# A minibinder for the C-glycoside deglycosidase beta subunit

A loop tyrosine, flanked by a tryptophan and an arginine, marks this site on the C-glycoside deglycosidase beta subunit from Microbacterium trichothecenolyticum. Nearby lie an isoleucine-rich loop, a strand and the target's N-terminus.

Target sequence: MIPDRIIEQGTLRTDGPRAAVEVRLPWYRALPGSCIAGAELTIDGKTAPAESLRWEMNGAEFTFDELRTNIDEWWFPTDSAVLSGDLDIEADAEHEVTVGLTLYIPYIIISDTETLHIDEKNTKTMKAVAA

Starting binder, 94 residues: GPSLLIAMVVIDDDDNRESHAYEFRREGSRTVTARQVDPDDVLAEVGFVVSDGITTRSTTDEDGNVSIVFSGRNLTDDEIDQRILQALRAFFNQ

Computed backbone of the complex, before any changes:
């Protein structure tokens, strides 16, 4: 079984000016919003503006500035989150989607000045479905 | 530089198996980062045994890459965290 890394296959959606895809936590235990340090959404080589990104989890939608101080909402390994951004893509067409994630793992303190981070990218090709 | 692979195998009272694996590396002066990898690849290389306590097996290749498997019954997330931390400190931060 090829490990499912970040992008949930078959979940690319578009409403025209925005694109969204489901992402899975690439760590074995849940993290709060404040540990989701950053993300990147690239489709067909075009990267969504960082300020346009939204993170949806637990029935709520957040900017990354809002996530940075959120210690109450948690992303669980059993749940998808939705990453979306300003990208105008064609519905009913195949697209190459790349998601990058930076996660902070605050309880893995390697040294006085070093705490573990996850920096991962994942790329999948899939058809966009009109939302 | 060389990398550290860690796989964890947790078996519950019903013999259901849950496995995860990660590759850790430091490039230059950057922080240690992790990425998820297929646990089956690490398990095939190193092997594991089931015990009531935590069992550790490891291999080191010619290039200094280390692969470690932690395995046991009903390991808690805290027990897994501690073993990952110990391995990271031993490998990257002597």
């Amino acid at each position: 079984m090829i490990p499912d890394r970040i992008i949930e296959q078959g979940t690319l959606r578009t409403d025209g000016p925005r694109a969204a895809v489901e992402v899975r936590l690439p760590w074995y235990r849940a993290l709060p919003g404040s540990c989701i340090a950053g993300a990147e959404l690239t489709i067909d080589g075009k990267t969504a503006p960082a300020e346009s990104l939204r993170w949806e989890m637990n029935g709520a939608e957040f900017t990354f500035d809002e996530l940075r101080t959120n210690i109450d909402e948690w992303w669980f390994p059993t749940d998808s989150a939705v990453l979306s951004g300003d990208l105008d893509i064609e519905a009913d067409a195949e697209h190459e989607v790349t998601v990058g994630l930076t996660l902070y793992i605050p309880y893995i303190i390697i040294s006085d000045t070093e705490t573990l981070h996850i920096d991962e990218k994942n790329t999948k090709t899939m058809k966009a479905v009109a939302a | 530089g060389p990398s550290l692979l860690i796989a964890m195998v947790v078996i519950d009272d019903d013999d259901n198996r849950e496995s995860h694996a990660y590759e850790f590396r430091r490039e230059g002066s950057r922080t240690v980062t992790a990425r998820q990898v297929d646990p089956d690849d690490v398990l095939a290389e190193v092997g594991f045994v089931v015990s009531d306590g935590i069992t550790t097996r490891s291999t080191t290749d010619e290039d200094g890459n280390v692969s470690i498997v932690f395995s046991g019954r009903n390991l808690t997330d805290d027990e897994i965290d501690q073993r990952i931390l110990q391995a990271l400190r031993a490998f990257f931060n002597q």

All structures and binding effects described here are computed, not measured. Each mutant is made from, and compared with, the parent, meaning the best design so far. Mutations are always in the binder.

## Helix 2 and the neighboring strands

The first mutant combines R17E, D77F and L88I. R17, in strand 2, has no lasting target contact. On helix 2, D77 forms a salt bridge with target R29, and L88 rests against target I110. Computed binding is about unchanged, and the parent stays. F77 lies against target Y28 and R29, perhaps making up for the lost bridge, while I88 keeps the leucine's contact.

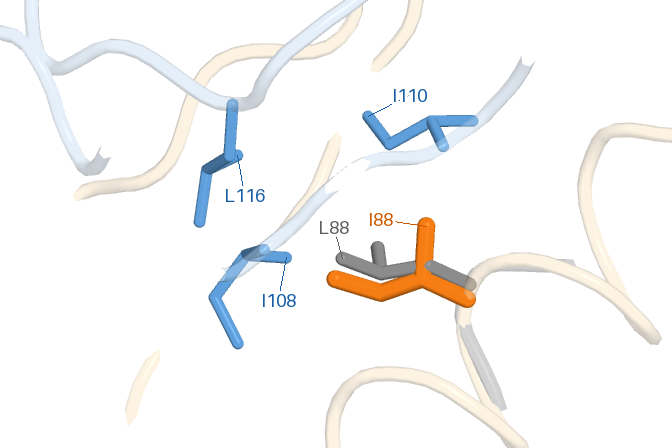
L88I near target I108, I110 and L116, with the old side chain gray, the new one orange and target residues blue. The close-ups each come from a single predicted structure, whose polar contacts are dashed; some don't hold up in repeat predictions, and the text doesn't count them.

D77E and R89L alter the partner of target R29 and a helix 2 arginine that touches target I110 and hydrogen-bonds to the I109 backbone. The predicted effect is negative. E77 keeps the salt bridge, but leucine cannot make the arginine's hydrogen bond. That loss may contribute, along with lost contacts at binder M8 and V32.

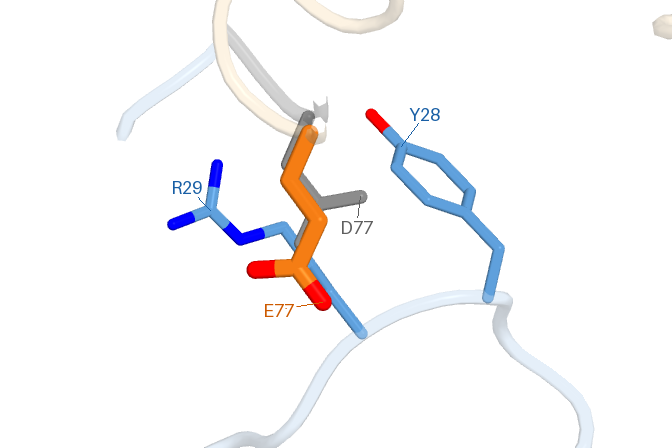
D77E beside target Y28 and R29.

Next come R26Y, V37F and D81V. R26, in strand 2, pairs with target E114, and loop residue V37 grazes target P3 and R5. D81, on helix 2, hydrogen-bonds to target Y28, bridges to R29 and touches Y107. Computed binding goes down sharply, and the binder cannot be placed reliably. Removing both charged partners is a plausible cause.

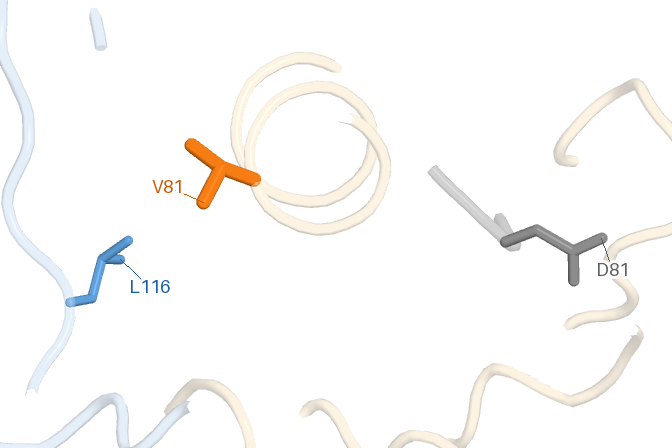
D81V and target L116, with the parent superimposed on the mutant.

V32Y, D81G and R89L change the two polar helix positions along with a strand 3 valine that touches target I110 and E114 and makes backbone bonds to E114 and H117. The predicted effect is neutral. G81 bonds to target Y28 through its backbone, and L89 only brushes target I110. Y32 adds contact with target L116 and backbone pairing with T115, which may offset the helix's losses.

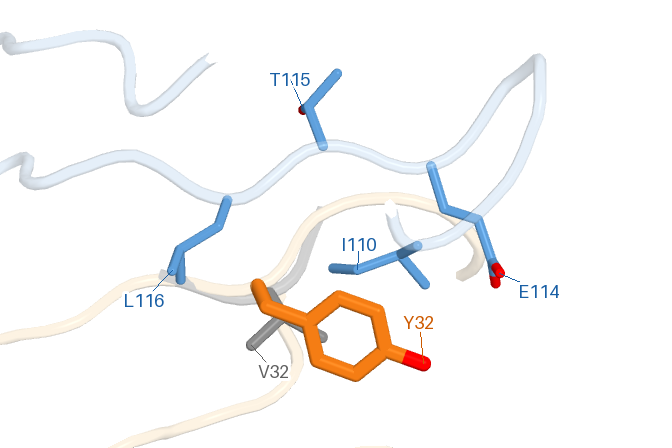
V32Y among target I110, E114, T115 and L116.

## Around target W27, Y28 and R29

In the mutant M8F, Y22F, F91H, the old strand 1 methionine touches target Y28. Y22, in strand 2, lies against target W27 and Y28 and bonds to the Y28 backbone, while F91, on helix 2, has no steady partner. The set is predicted to stabilize the complex and becomes the parent. F8 and F22 keep the packing, and binder Q36 now meets target P26. Nonpolar rings may suit this aromatic patch even without the hydrogen bond, though no single mutation can be credited.

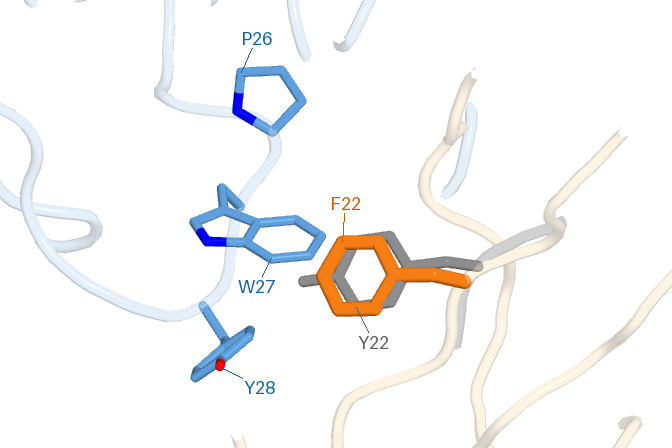
Y22F beside target P26, W27 and Y28.

V32R, D81W and R89I replace the valine beside target I110 and E114, the aspartate at target Y28 and R29, and the arginine at target I109 and I110. The predicted effect is strongly negative, with no dependable model of the complex. Tryptophan may be too bulky for a position where glycine is tolerated, but the other mutations could also be responsible.

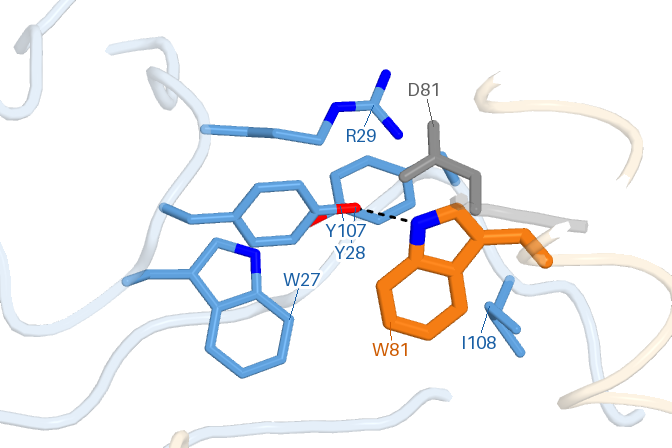
D81W with target W27, Y28, R29, Y107 and I108.

## Strand 3 and the target's N-terminus

V37W, D77W and R89S affect a light contact with target I2 and P3, the bridge to target R29, and the bond to target I109, respectively. Computed binding holds level. W37 spreads over target M1, I2 and P3, W77 covers target Y28 and R29, and S89 hardly reaches target I110. New packing may simply balance the lost polar contacts.

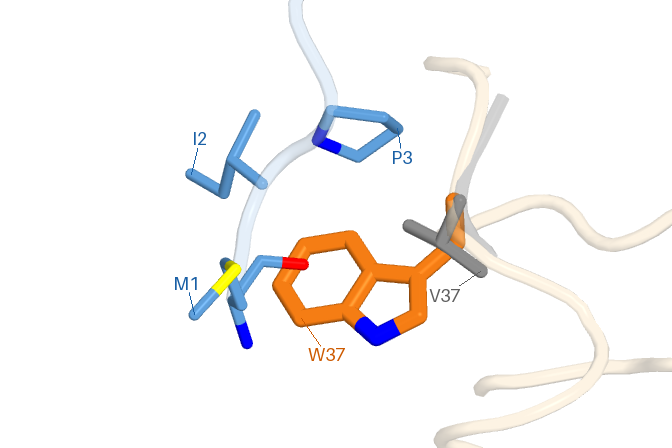
V37W beside target M1, I2 and P3.

Q36H changes the strand 3 glutamine against target P26, and D77L changes the aspartate paired with target R29. Predicted stability stays much the same. H36 keeps the glutamine's contact and makes backbone bonds to target R5 and E120. L77 lies against target Y28 and R29, again suggesting that packing can stand in for this salt bridge.

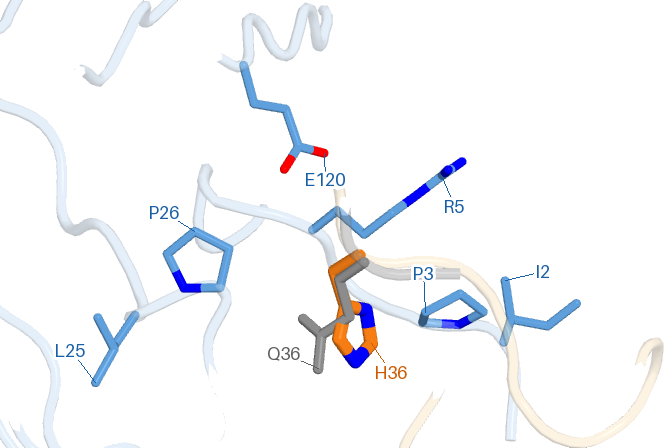
Q36H with target residues including R5, P26 and E120.

T33V, Q36E and L75P involve a strand 3 threonine that skims target L116, H117 and D119, the glutamine at target P26, and a loop leucine with no regular target contact. Computed binding goes down. V33 remains marginal, E36 loosens from target P26, and binder D78 loses its salt bridge to target R29. The proline may disturb the start of helix 2, or the new acid may be unwelcome near target E120.

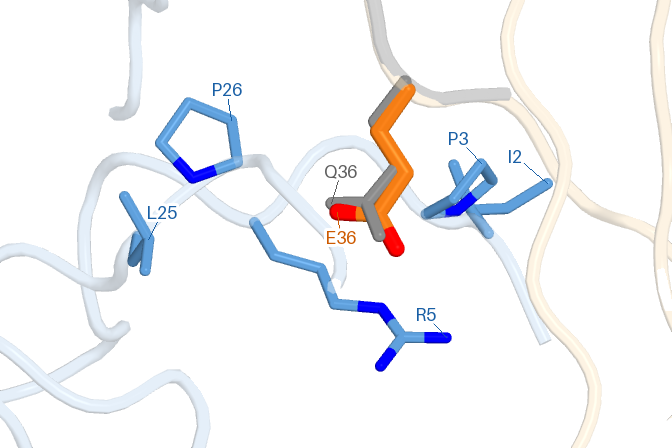
Q36E near target I2, P3, R5, L25 and P26.

## The sheet face and the target strand

H20W enlarges a strand 2 residue touching target Y28, while L88I reshapes the leucine at target I110. The pair is predicted to destabilize the complex slightly. W20 still meets target Y28 and I88 adds target L116, but binder F8 loses its contact with target Y28. The larger ring may crowd its neighbor.

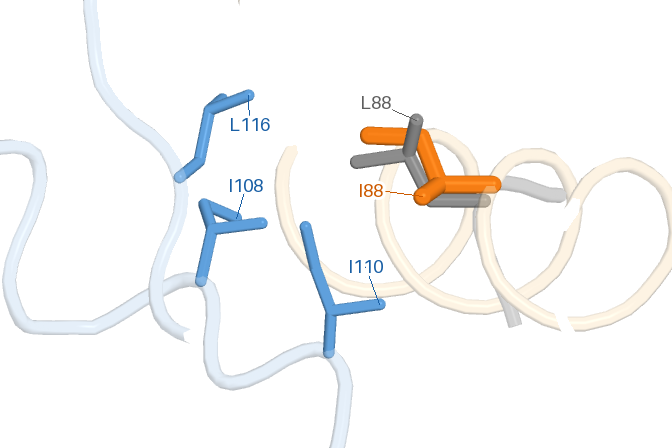
L88I beside target I108, I110 and L116.

H20N changes the same histidine, and V32H replaces the valine against target I110 and E114. Computed binding goes up, making this the new parent. N20 has only glancing contacts. H32 retains the valine's packing and pairs its backbone with target T115 and H117, and binder R30 also pairs with T115. Better strand pairing is a likely explanation, although either mutation could promote it.

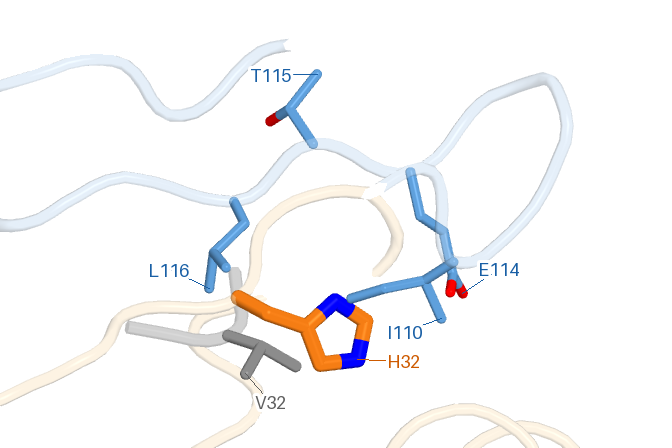
V32H among target I110, E114, T115 and L116.

R17E and T59V, in strands 2 and 4, alter residues without persistent target contacts, and D77F replaces the aspartate bridged to target R29. The predicted effect is negligible. F77 again lies against target Y28 and R29 in what looks like an even trade, while binder R30 exchanges its backbone bond to target T115 for one to E114.

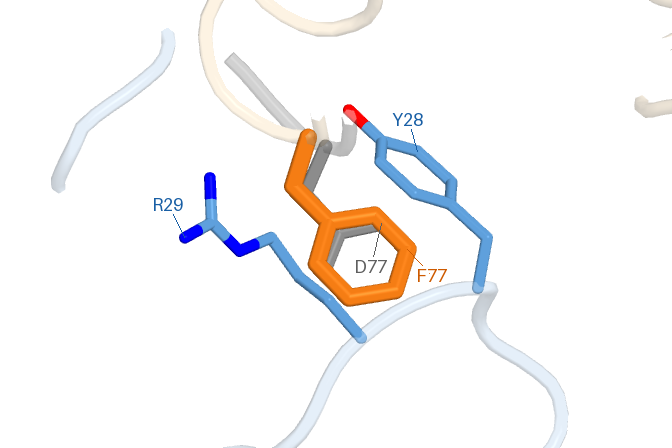
D77F beside target Y28 and R29.

## Near target I2 and P26

F8S, Q36Y and I84M change two neighbors of target Y28, F8 and helix 2 residue I84, plus the glutamine now touching target I2 and P26. They are predicted to destabilize the complex greatly. Y36 reaches target I2 and P3, and M84 meets target W27, Y28 and I108, but S8 loses contact. Serine may leave a gap beside target Y28 that these additions cannot repay.

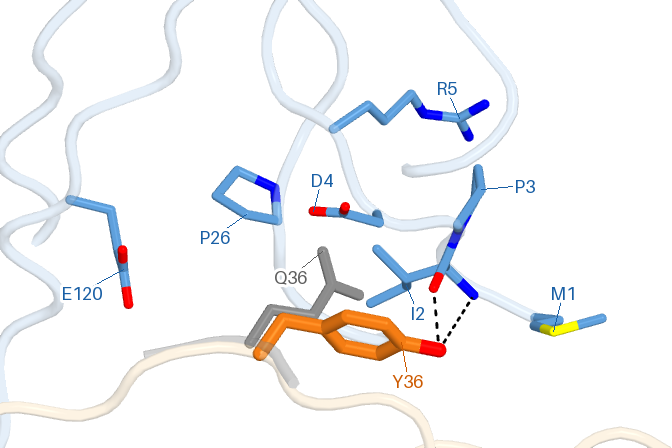
Q36Y with target M1 through R5, P26 and E120.

Q36I, P39G and D77L replace that glutamine, a helix 1 proline with no steady target partner, and the aspartate at target R29. Computed binding falls steeply. I36 touches target I2, P26 and E120, and L77 covers target Y28 and R29, so the local contacts do not explain the drop. Glycine may loosen helix 1, and binder R30's lost pairing with target T115 may matter.

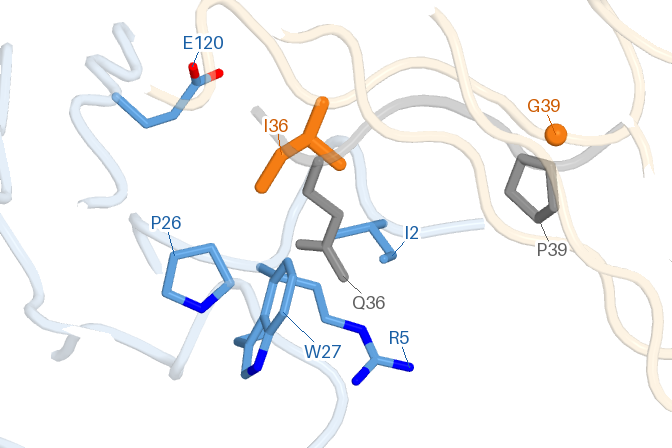
Q36I and P39G with target I2, R5, P26, W27 and E120.

## Along target H117 and D119

E27R, T33L and D77F change a strand 2 glutamate without a target partner, the threonine skimming target L116 and H117, and the aspartate at target R29. The predicted effect is positive, and all three carry forward. R27 forms a salt bridge with target D119, L33 rests on target H117, and F77 covers target Y28 and R29. Since earlier D77F mutants are neutral, the strand mutations may supply the gain, but neither is isolated.

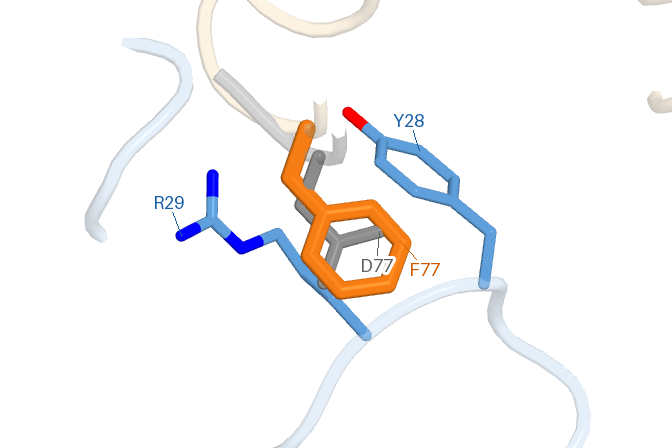
D77F with target Y28 and R29.

R27H, R30T and L88W alter the bridge to target D119, the loop residue paired with target T115, and the leucine at target I110. A large loss of binding is predicted, and no trustworthy bound arrangement emerges. With no contacts to inspect, one guess is that tryptophan overfills a space that accepts leucine or isoleucine.

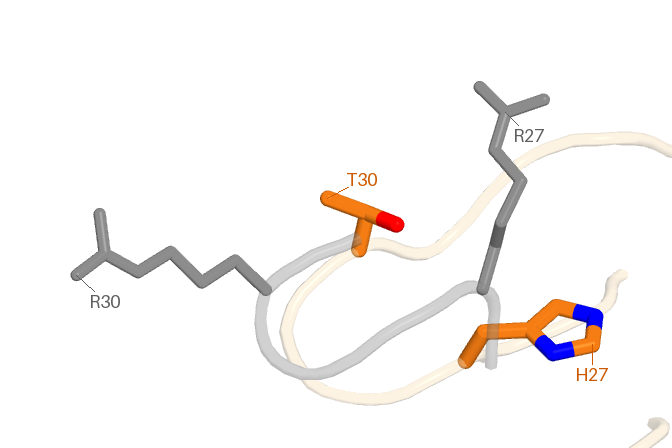
R30T and R27H, with the parent superimposed on the mutant.

R27E reverses the charge facing target D119, and L33V shortens the side chain on target H117. Computed binding scarcely moves, so the parent is kept. The salt bridge disappears, while V33 touches target W27, L116 and I118 and pairs with the H117 and D119 backbone. Either the bridge contributes little or the rearranged strand compensates.

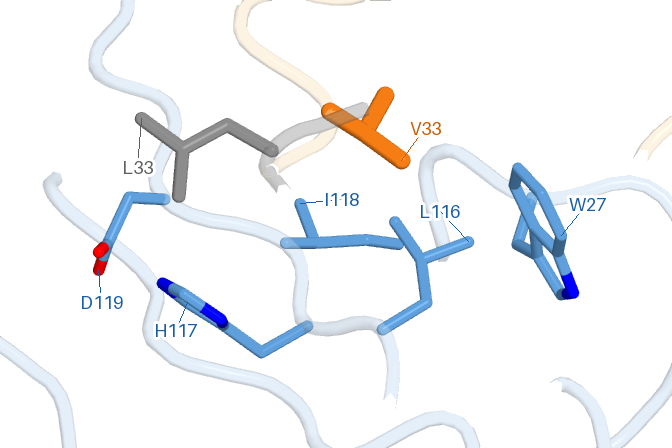
L33V among target W27, L116, H117, I118 and D119.

## The whole interface

The best design carries M8F, H20N, Y22F, E27R, V32H, T33L, D77F and F91H. Its predicted binding is far better than that of the starting binder, and its interface is modelled with confidence.

Final sequence: GPSLLIAFVVIDDDDNRESNAFEFRRRGSRTHLARQVDPDDVLAEVGFVVSDGITTRSTTDEDGNVSIVFSGRNLTFDEIDQRILQALRAHFNQ

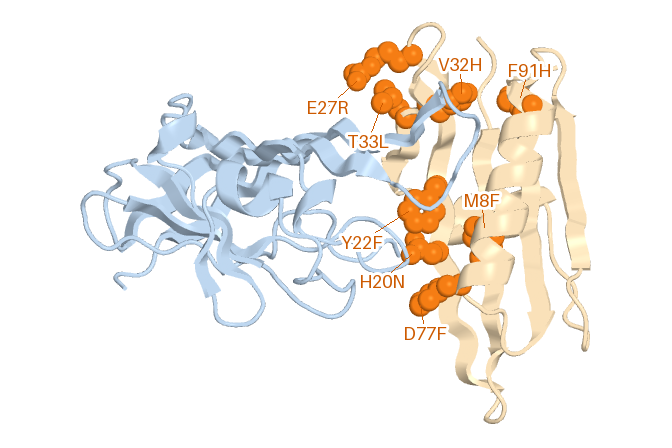
The final complex, with the target pale blue, the binder pale orange and side chains that differ from the start as orange spheres.

The predictions favor a nonpolar surround for target W27 and Y28, supplied by binder F22, F24, I80 and I84, with binder D78 and D81 pairing with target R29. Binder position 77 accepts aspartate or a hydrophobic side chain. At target I108 to I110, they favor medium aliphatic residues at binder positions 85 and 88, while R89 adds backbone-directed hydrogen bonds that appear replaceable.

Along the target strand, the favored design pairs the backbones of binder R30, H32 and A34 with target T115 and H117. Histidine suits position 32, and leucine or valine can serve at 33. Binder R27 complements target D119 but does not appear essential, and glutamine or histidine fits position 36.

The predictions disfavor combinations that put valine or tryptophan at binder position 81, tryptophan at 88, arginine at 32, serine at 8, or glutamate, tyrosine or isoleucine at 36. Each of these appears only alongside other mutations, so the cautions apply most firmly to the combinations tried.